The target was a MafI family immunity protein from Burkholderiales.

Target sequence: MSNRTLIERIESGLADIRAGKISARTFAEIVRNNGRALEGMPYALIREFELLALELEIADWYVEDGFSPELAPLLVKTQAWLAMLPRDV

Starting binder sequence: MMTLEEYLEKVAKAQGRILEAQGRLALHLALAPDSADNPKVVAENMDIIKDAIREIFDLTRKIIKQIKEAQ

Co-folded model of the target and the binder:
């Protein structure tokens, strides 16, 4: 699967969570699973998406206790990370 | 029923696993920053960190519930 297709899946997930269509846990899984399949990734970009996925999942654990997590900063960071990815690999 | 001593021991062990995984990541990146194995090493150690943090979260919820139910 090409990096472009994997990136498009993450971008679609970002739109879905912003629209309230999926949970932070589901988006964390999308970031993690598609991010881990990306090729040509320098360490800094690998570290960033792994941390984003972890933070999104932890935020979802607090929803289990009835808290409303602050997702907006995490989604801004995810969008910035996507802009740095090597799409032509 | 979990005792306070058991709770603290289990949390300390989970924190130890987190520290070990962080140490492996730091050492690998210091010694082999451009290695083709970096994605695998990061993923494996991040999964260890995630599982340990989840365990701490679950243990803490359990002990809080026990304290509340004993009141």
């Amino acid at each position: 699967m090409s990096n472009r297709t994997l990136i498009e899946r993450i971008e679609s997930g970002l739109a879905d969570i912003r629209a309230g269509k999926i949970s932070a846990r589901t988006f964390a899984e999308i970031v993690r699973n598609n991010g881990r399949a990306l090729e040509g990734m320098p360490y800094a970009l690998i570290r960033e998406f792994e941390l984003l996925a972890l933070e999104l999942e932890i935020a979802d654990w607090y929803v289990e206790d009835g808290f409303s997590p602050e997702l907006a900063p995490l989604l801004v960071k995810t969008q910035a990370w996507l802009a740095m990815l090597p799409r032509d690999v | 029923m979990m005792t306070l001593e058991e709770y603290l021991e289990k949390v300390a062990k989970a924190q130890g696993r987190i520290l070990e995984a962080q140490g492996r990541l730091a050492l690998h990146l210091a010694l082999a920053p451009d290695s083709a194995d970096n994605p695998k090493v990061v993923a494996e150690n991040m999964d260890i960190i995630k599982d340990a943090i989840r365990e701490i979260f679950d243990l803490t919820r359990k002990i809080i519930k026990q304290i509340k139910e004993a009141q």

All structures and binding effects described here were predicted by computation, and none was measured.

## Candidate 1: Position 54

Arg54→Lys, in the binder's second helix, left predicted binding about the same, and the starting design was retained. Arginine had packed against target Trp61 and formed a salt bridge with target Glu64, but also lay near the positive charge of target Arg25. Lysine kept only the packing, so losing an attraction and a repulsion together may have evened out.

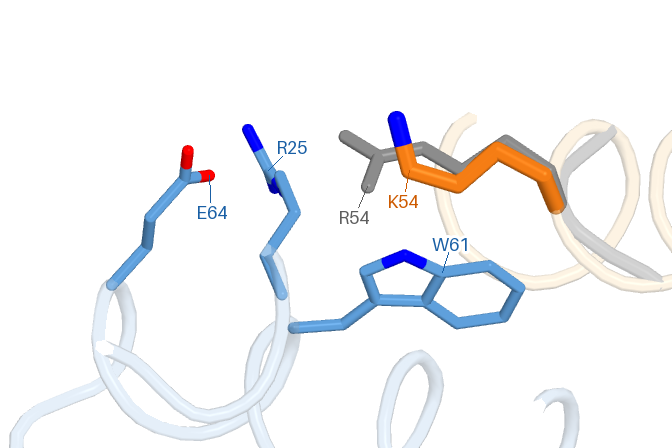
Arg54→Lys, with the old side chain in gray, the new one in orange, and target Arg25, Trp61 and Glu64 in blue. The close-ups each come from a single predicted structure, whose polar contacts are dashed; a bond that most other predictions lack is treated as absent in the text.

## Candidate 2: Positions 38 and 61

Asn38→Glu + Arg61→Lys was predicted to weaken binding and was dropped. Binder Asn38 had only grazed target Tyr43, whereas binder Arg61 had formed salt bridges with target Glu64 and Asp65. Lysine may span two carboxylates less readily than arginine, but the new arrangement was uncertain and neither substitution was tested alone.

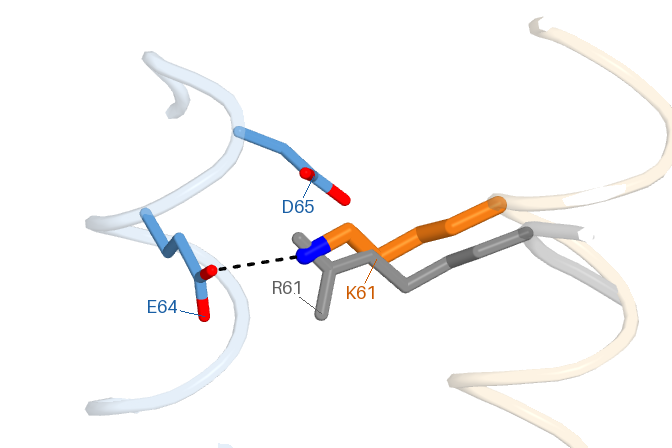
Arg61→Lys beside target Glu64 and Asp65.

## Candidate 3: Position 47

Asp47→Asn brought a large predicted loss and was rejected. The aspartate had formed a salt bridge with target Arg36. No reliable bound structure emerged for the variant, but asparagine is nearly the same size and neutral, which suggested that the negative charge mattered.

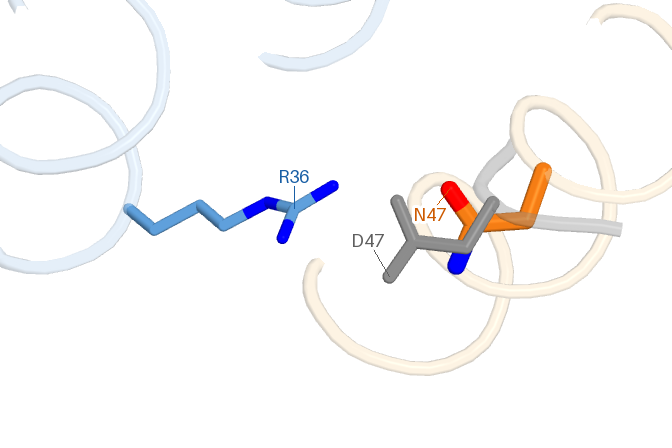
Asp47→Asn beside target Arg36.

## Candidate 4: Position 54

Arg54→Glu gave a predicted loss against the starting design and was set aside. Reversing the charge might have suited target Arg25, but could also have repelled target Glu64, the arginine's former partner. This remained an inference because the glutamate could not be placed with confidence.

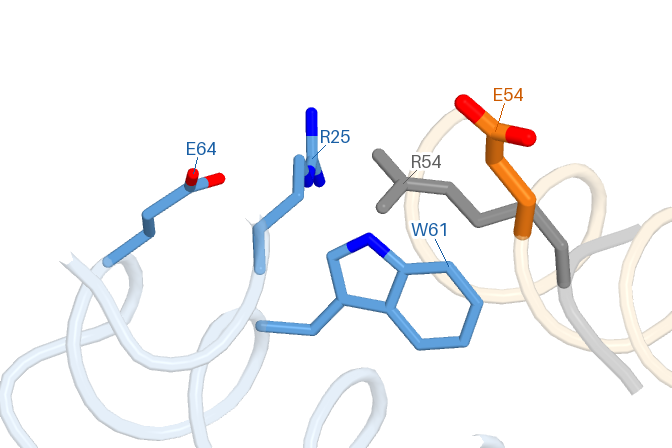
Arg54→Glu with target Arg25, Trp61 and Glu64.

## Candidate 5: Positions 43 and 47

Ala43→Arg + Asp47→Glu was predicted to weaken binding greatly, and neither substitution was kept. Both original residues had met target Arg36, the alanine through packing and the aspartate through a salt bridge. A bulky positive neighbor or a longer acid could each have disturbed that pairing, though the model was too uncertain to show how.

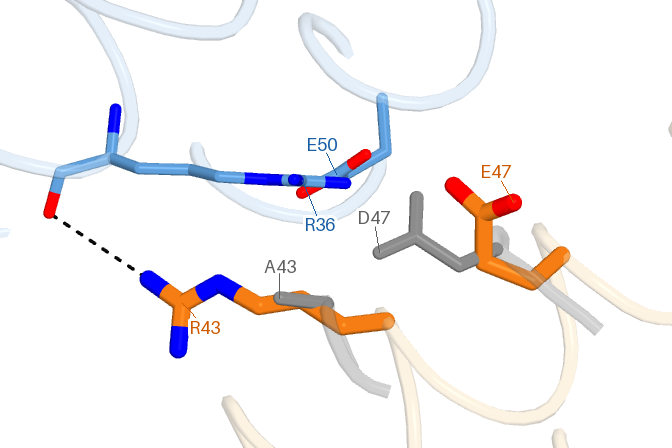
Ala43→Arg + Asp47→Glu with target Arg36 and Glu50.

## Candidate 6: Position 54

With Arg54→Tyr came a predicted loss, leaving the starting design in place. Tyrosine could in principle pack on target Trp61 as arginine had, but it offered no positive charge toward target Glu64. Its contacts were unresolved, so this explanation was tentative.

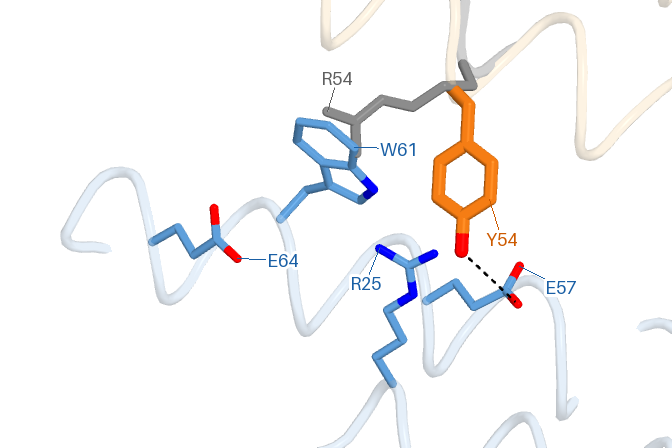
Arg54→Tyr with target Arg25, Glu57, Trp61 and Glu64.

## Candidate 7: Positions 49 and 50

Ile49→Val + Lys50→Leu was predicted to weaken binding and was discarded. Binder Ile49 had just brushed target Leu54, while binder Lys50 had packed on it, close to the like charge of target Arg32. Removing that repulsion apparently did not offset the cost of shorter side chains or a lost charge. No dependable structure was available to narrow down the cause.

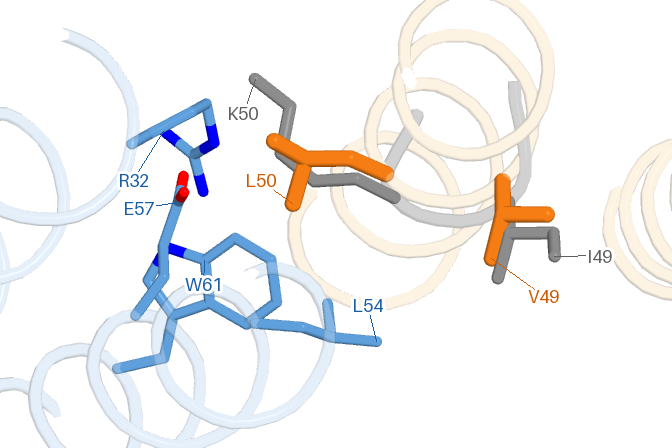
Ile49→Val + Lys50→Leu with target Arg32, Leu54, Glu57 and Trp61.

## Candidate 8: Position 50

Lys50→Arg produced a large predicted gain and became the best design so far. Like lysine, arginine packed on target Leu54 and sat near target Arg32, but it also reached target Glu57 and Trp61. Its greater length and flat, positive guanidinium group probably suited this acidic and aromatic patch well enough to outweigh the nearby like charge.

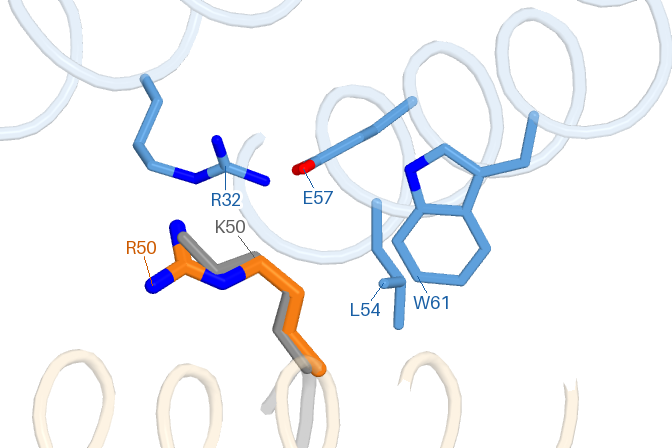
Lys50→Arg with target Arg32, Leu54, Glu57 and Trp61.

## Candidate 9: Positions 29 and 54

Added to the Arg50 design, Leu29→Glu + Arg54→Lys was predicted to strengthen binding, and both substitutions were carried forward. Glu29, in the binder's first helix, packed on target Tyr43 as leucine had. Binder Lys54 stayed against target Trp61, shedding both the salt bridge to target Glu64 and the proximity to target Arg25.

Elsewhere, target Tyr43 gained a backbone hydrogen bond from binder Leu25 and packing from binder His28. Binder Arg61 added a hydrogen bond to the backbone of target Trp61, and binder Arg50 no longer lay close to target Arg32. The gain may have come from this broader resettling. Lys54 alone had been neutral, but in a different background, so neither substitution could take sole credit.

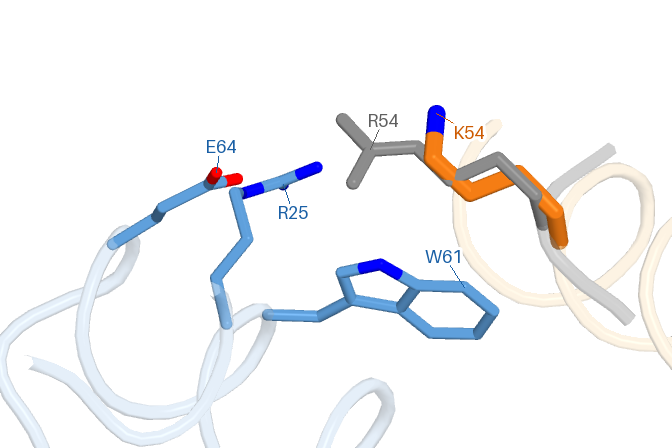
Arg54→Lys with target Arg25, Trp61 and Glu64.

## Candidate 10: Position 61

Arg61→Tyr caused a large predicted loss and was not adopted. Tyrosine packed on target Tyr62, Asp65 and Phe67 and hydrogen-bonded to that aspartate, while binder Phe57 gained contact with target Ile58. However, the salt bridges to target Glu64 and Asp65 disappeared, as did the hydrogen bond to the backbone of target Trp61. Charge pairing seemed to matter more than added packing at this acidic site.

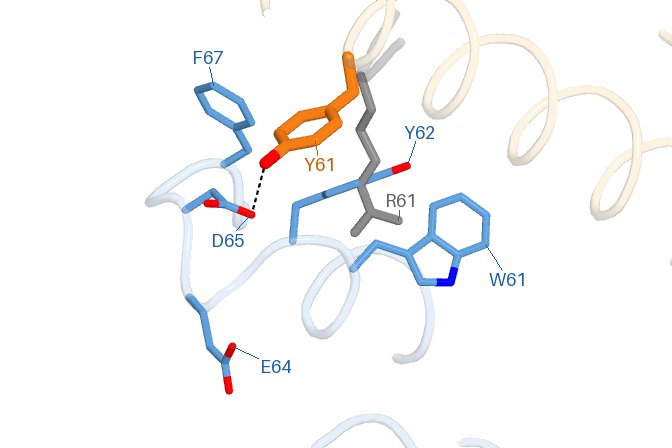
Arg61→Tyr with target Trp61, Tyr62, Glu64, Asp65 and Phe67.

## Candidate 11: Position 38

Asn38→Thr yielded a predicted gain and joined Glu29, Arg50 and Lys54 in the best design so far. Both asparagine and threonine packed on target Tyr43 in this background, so the contacts did not explain the improvement.

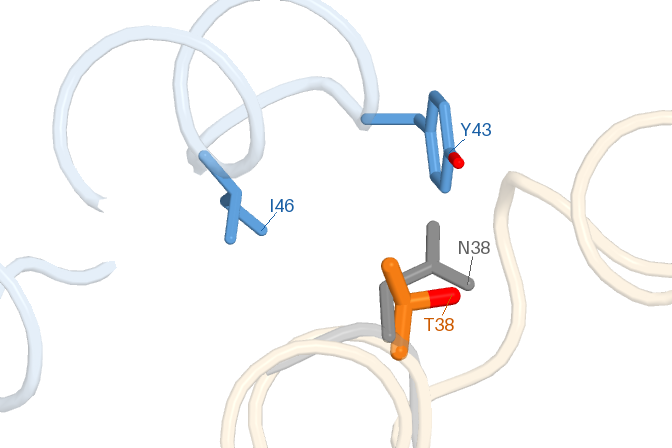
Asn38→Thr beside target Tyr43 and Ile46.

## Candidate 12: Position 54

Lys54→Asp was predicted to weaken binding relative to the Thr38 design, so lysine stayed. Aspartate still touched target Trp61, and binder Phe57 picked up target Ile58. But binder Leu25 lost its hydrogen bond to target Tyr43, and binder Arg50 again approached target Arg32. An acid facing a helix rich in acidic residues may have shifted the binder unfavorably.

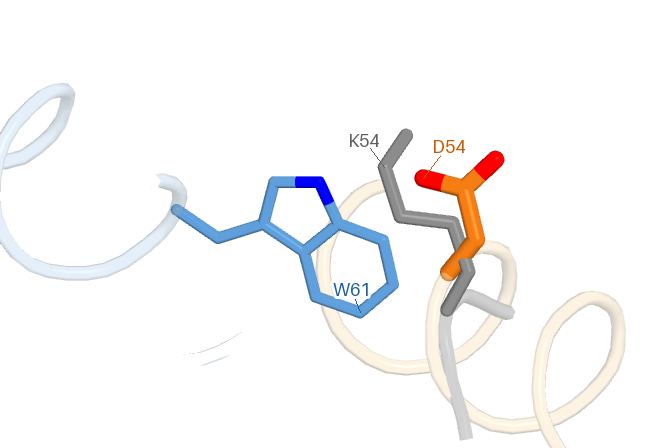
Lys54→Asp beside target Trp61.

## Candidate 13: Position 57

Phe57→Trp led to a predicted loss and was dropped. Tryptophan preserved packing on target Trp61 and Tyr62 but not on target Asp65. Binder Arg61 also lost its salt bridge to target Glu64 and its hydrogen bond to the backbone of target Trp61. The larger ring may have crowded that arginine, one helical turn away.

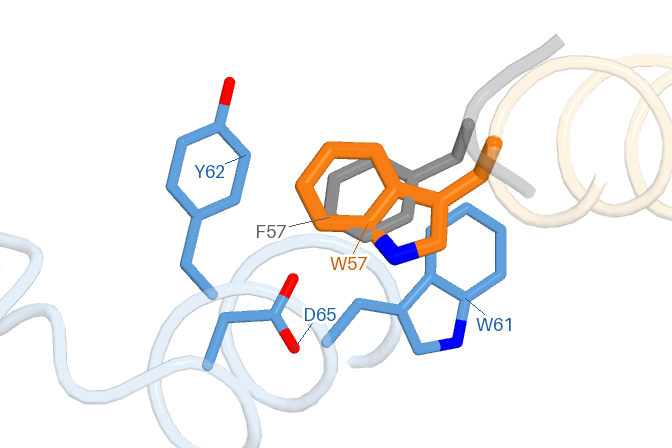
Phe57→Trp with target Trp61, Tyr62 and Asp65.

## Candidate 14: Position 38

Thr38→Ser made no clear difference to predicted binding, and threonine was retained. Where threonine had packed on target Tyr43, serine only skimmed it and target Ile46. Meanwhile, target Arg47 gained a salt bridge with binder Glu29 and packing from binder Val42, which may have compensated for the missing methyl group.

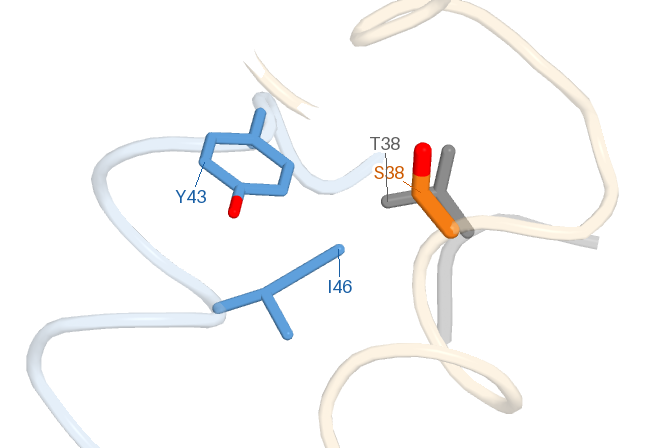
Thr38→Ser beside target Tyr43 and Ile46.

## Candidate 15: Positions 29 and 54

Glu29→Met + Lys54→Leu resulted in a large predicted loss and was rejected. The new side chains still packed on target Tyr43 and Trp61, respectively. Around them, binder Leu25 and His28 lost their contacts with target Tyr43, binder Ile53 left target Trp61, and binder Arg50 came near target Arg32. New packing of binder Phe57 on target Ile58 and binder Arg61 on target Trp61 apparently fell short of making up for this. The hydrophobic pair seemed to alter how the binder sat, though the share due to each substitution was unknown.

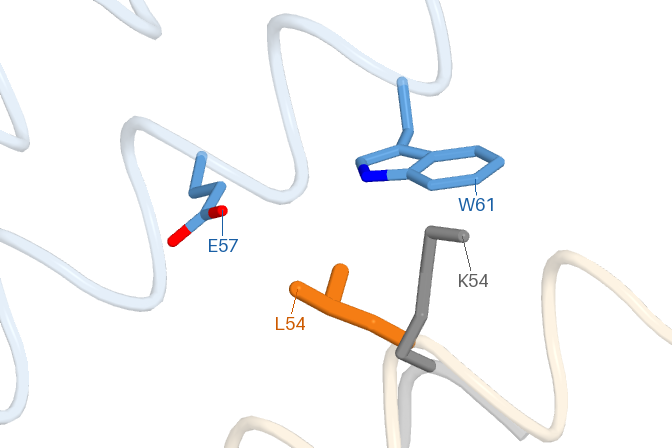
Lys54→Leu with target Glu57 and Trp61.

## Candidate 16: Position 57

After Phe57→Tyr, predicted binding was essentially unchanged, and phenylalanine stayed. Tyrosine kept the packing on target Trp61, Tyr62 and Asp65 and added hydrogen bonds to target Asp65 and the backbone of target Trp61. Binder Arg61 lost its own bond to that backbone and its salt bridge to target Glu64, suggesting a roughly even exchange of polar contacts.

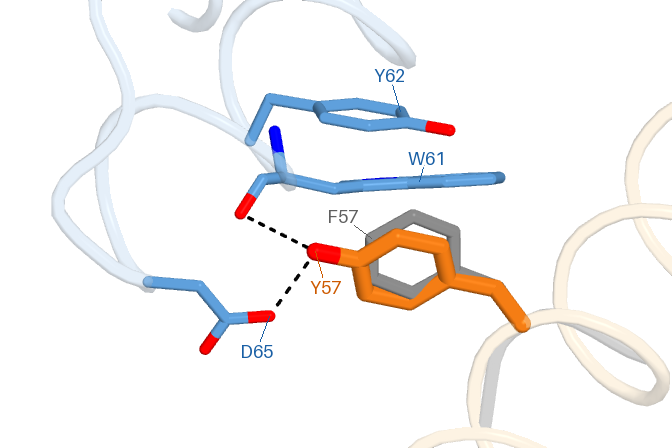
Phe57→Tyr with target Trp61, Tyr62 and Asp65.

## Candidate 17: Position 42

Val42→Ile was predicted to be about neutral and was not carried forward. Both residues packed on target Tyr43, Ile46 and Glu50. The site appeared to accommodate the extra carbon without offering it a new partner.

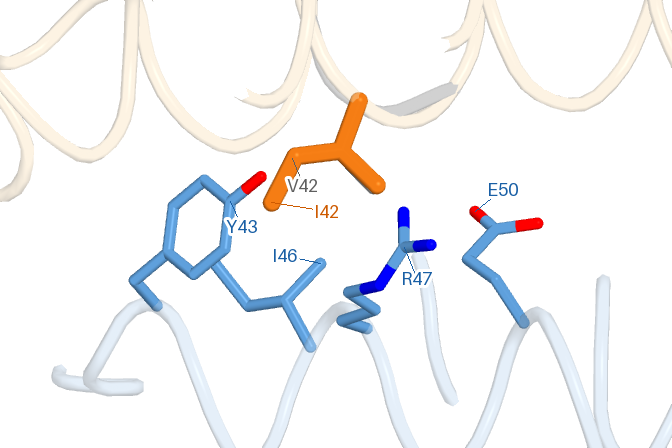
Val42→Ile with target Tyr43, Ile46, Arg47 and Glu50.

## Candidate 18: Positions 53 and 57

Ile53→Val + Phe57→Asp was predicted to weaken binding sharply and was discarded. Valine maintained isoleucine's contacts with target Ile58 and Trp61, whereas aspartate kept only target Trp61, giving up target Tyr62 and Asp65. Binder Arg61 lost its salt bridge to target Glu64, and binder Arg50 lay near target Arg32 again. Replacing an aromatic ring with an acid beside the target's carboxylates was a plausible cause, but the valine may also have contributed.

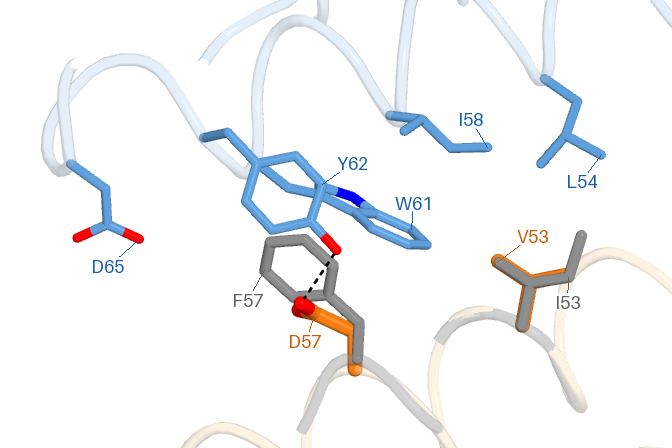
Ile53→Val + Phe57→Asp with target Leu54, Ile58, Trp61, Tyr62 and Asp65.

## The final design

The best design overall was candidate 11, which carried Leu29→Glu + Asn38→Thr + Lys50→Arg + Arg54→Lys. It showed a large predicted gain over the start, with a confidently modelled interface.

Final binder sequence: MMTLEEYLEKVAKAQGRILEAQGRLALHEALAPDSADTPKVVAENMDIIRDAIKEIFDLTRKIIKQIKEAQ

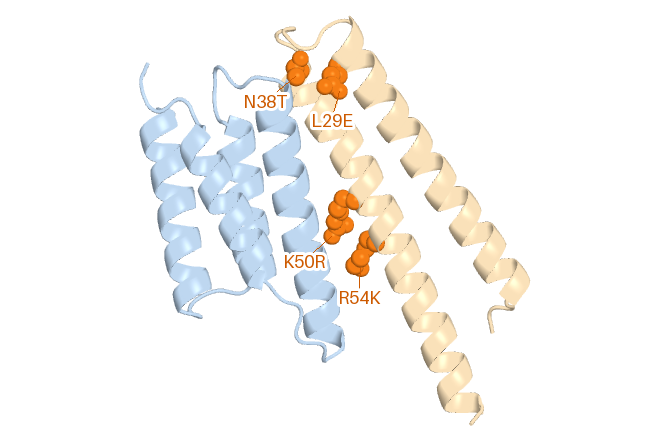
The whole final complex, with the target in pale blue, the binder in pale orange and the side chains that differ from the start as orange spheres.

## What the predictions favored

The binder's second helix carried most of the interface, and the predictions favored matched charges along it. Binder Asp47 paired with target Arg36, binder Arg50 with target Glu57 in the final model, and binder Arg61 with target Glu64 and Asp65. At binder position 54, against target Trp61, they favored a long, positive side chain, either lysine or arginine.

Nonpolar packing lay among these charges. Binder position 57 suited phenylalanine or tyrosine against target Trp61 and Tyr62, and position 42 accepted valine or isoleucine. Binder Pro39, Ala43, Met46 and Ile53 also packed on the target, although none was varied alone. Target Tyr43 was met by binder Leu25, His28, Glu29, Pro33 and Thr38, with a small hydroxyl-bearing residue favored at position 38 and Glu29 supported only as part of a pair.

The predictions argued against neutralizing binder Asp47, trading Arg61 for tyrosine, enlarging Phe57 to tryptophan, or placing an acid or tyrosine at position 54. On the less direct evidence of paired substitutions, they also disfavored arginine at binder position 43, leucine at 50, an acid at 57, and hydrophobic residues at both 29 and 54.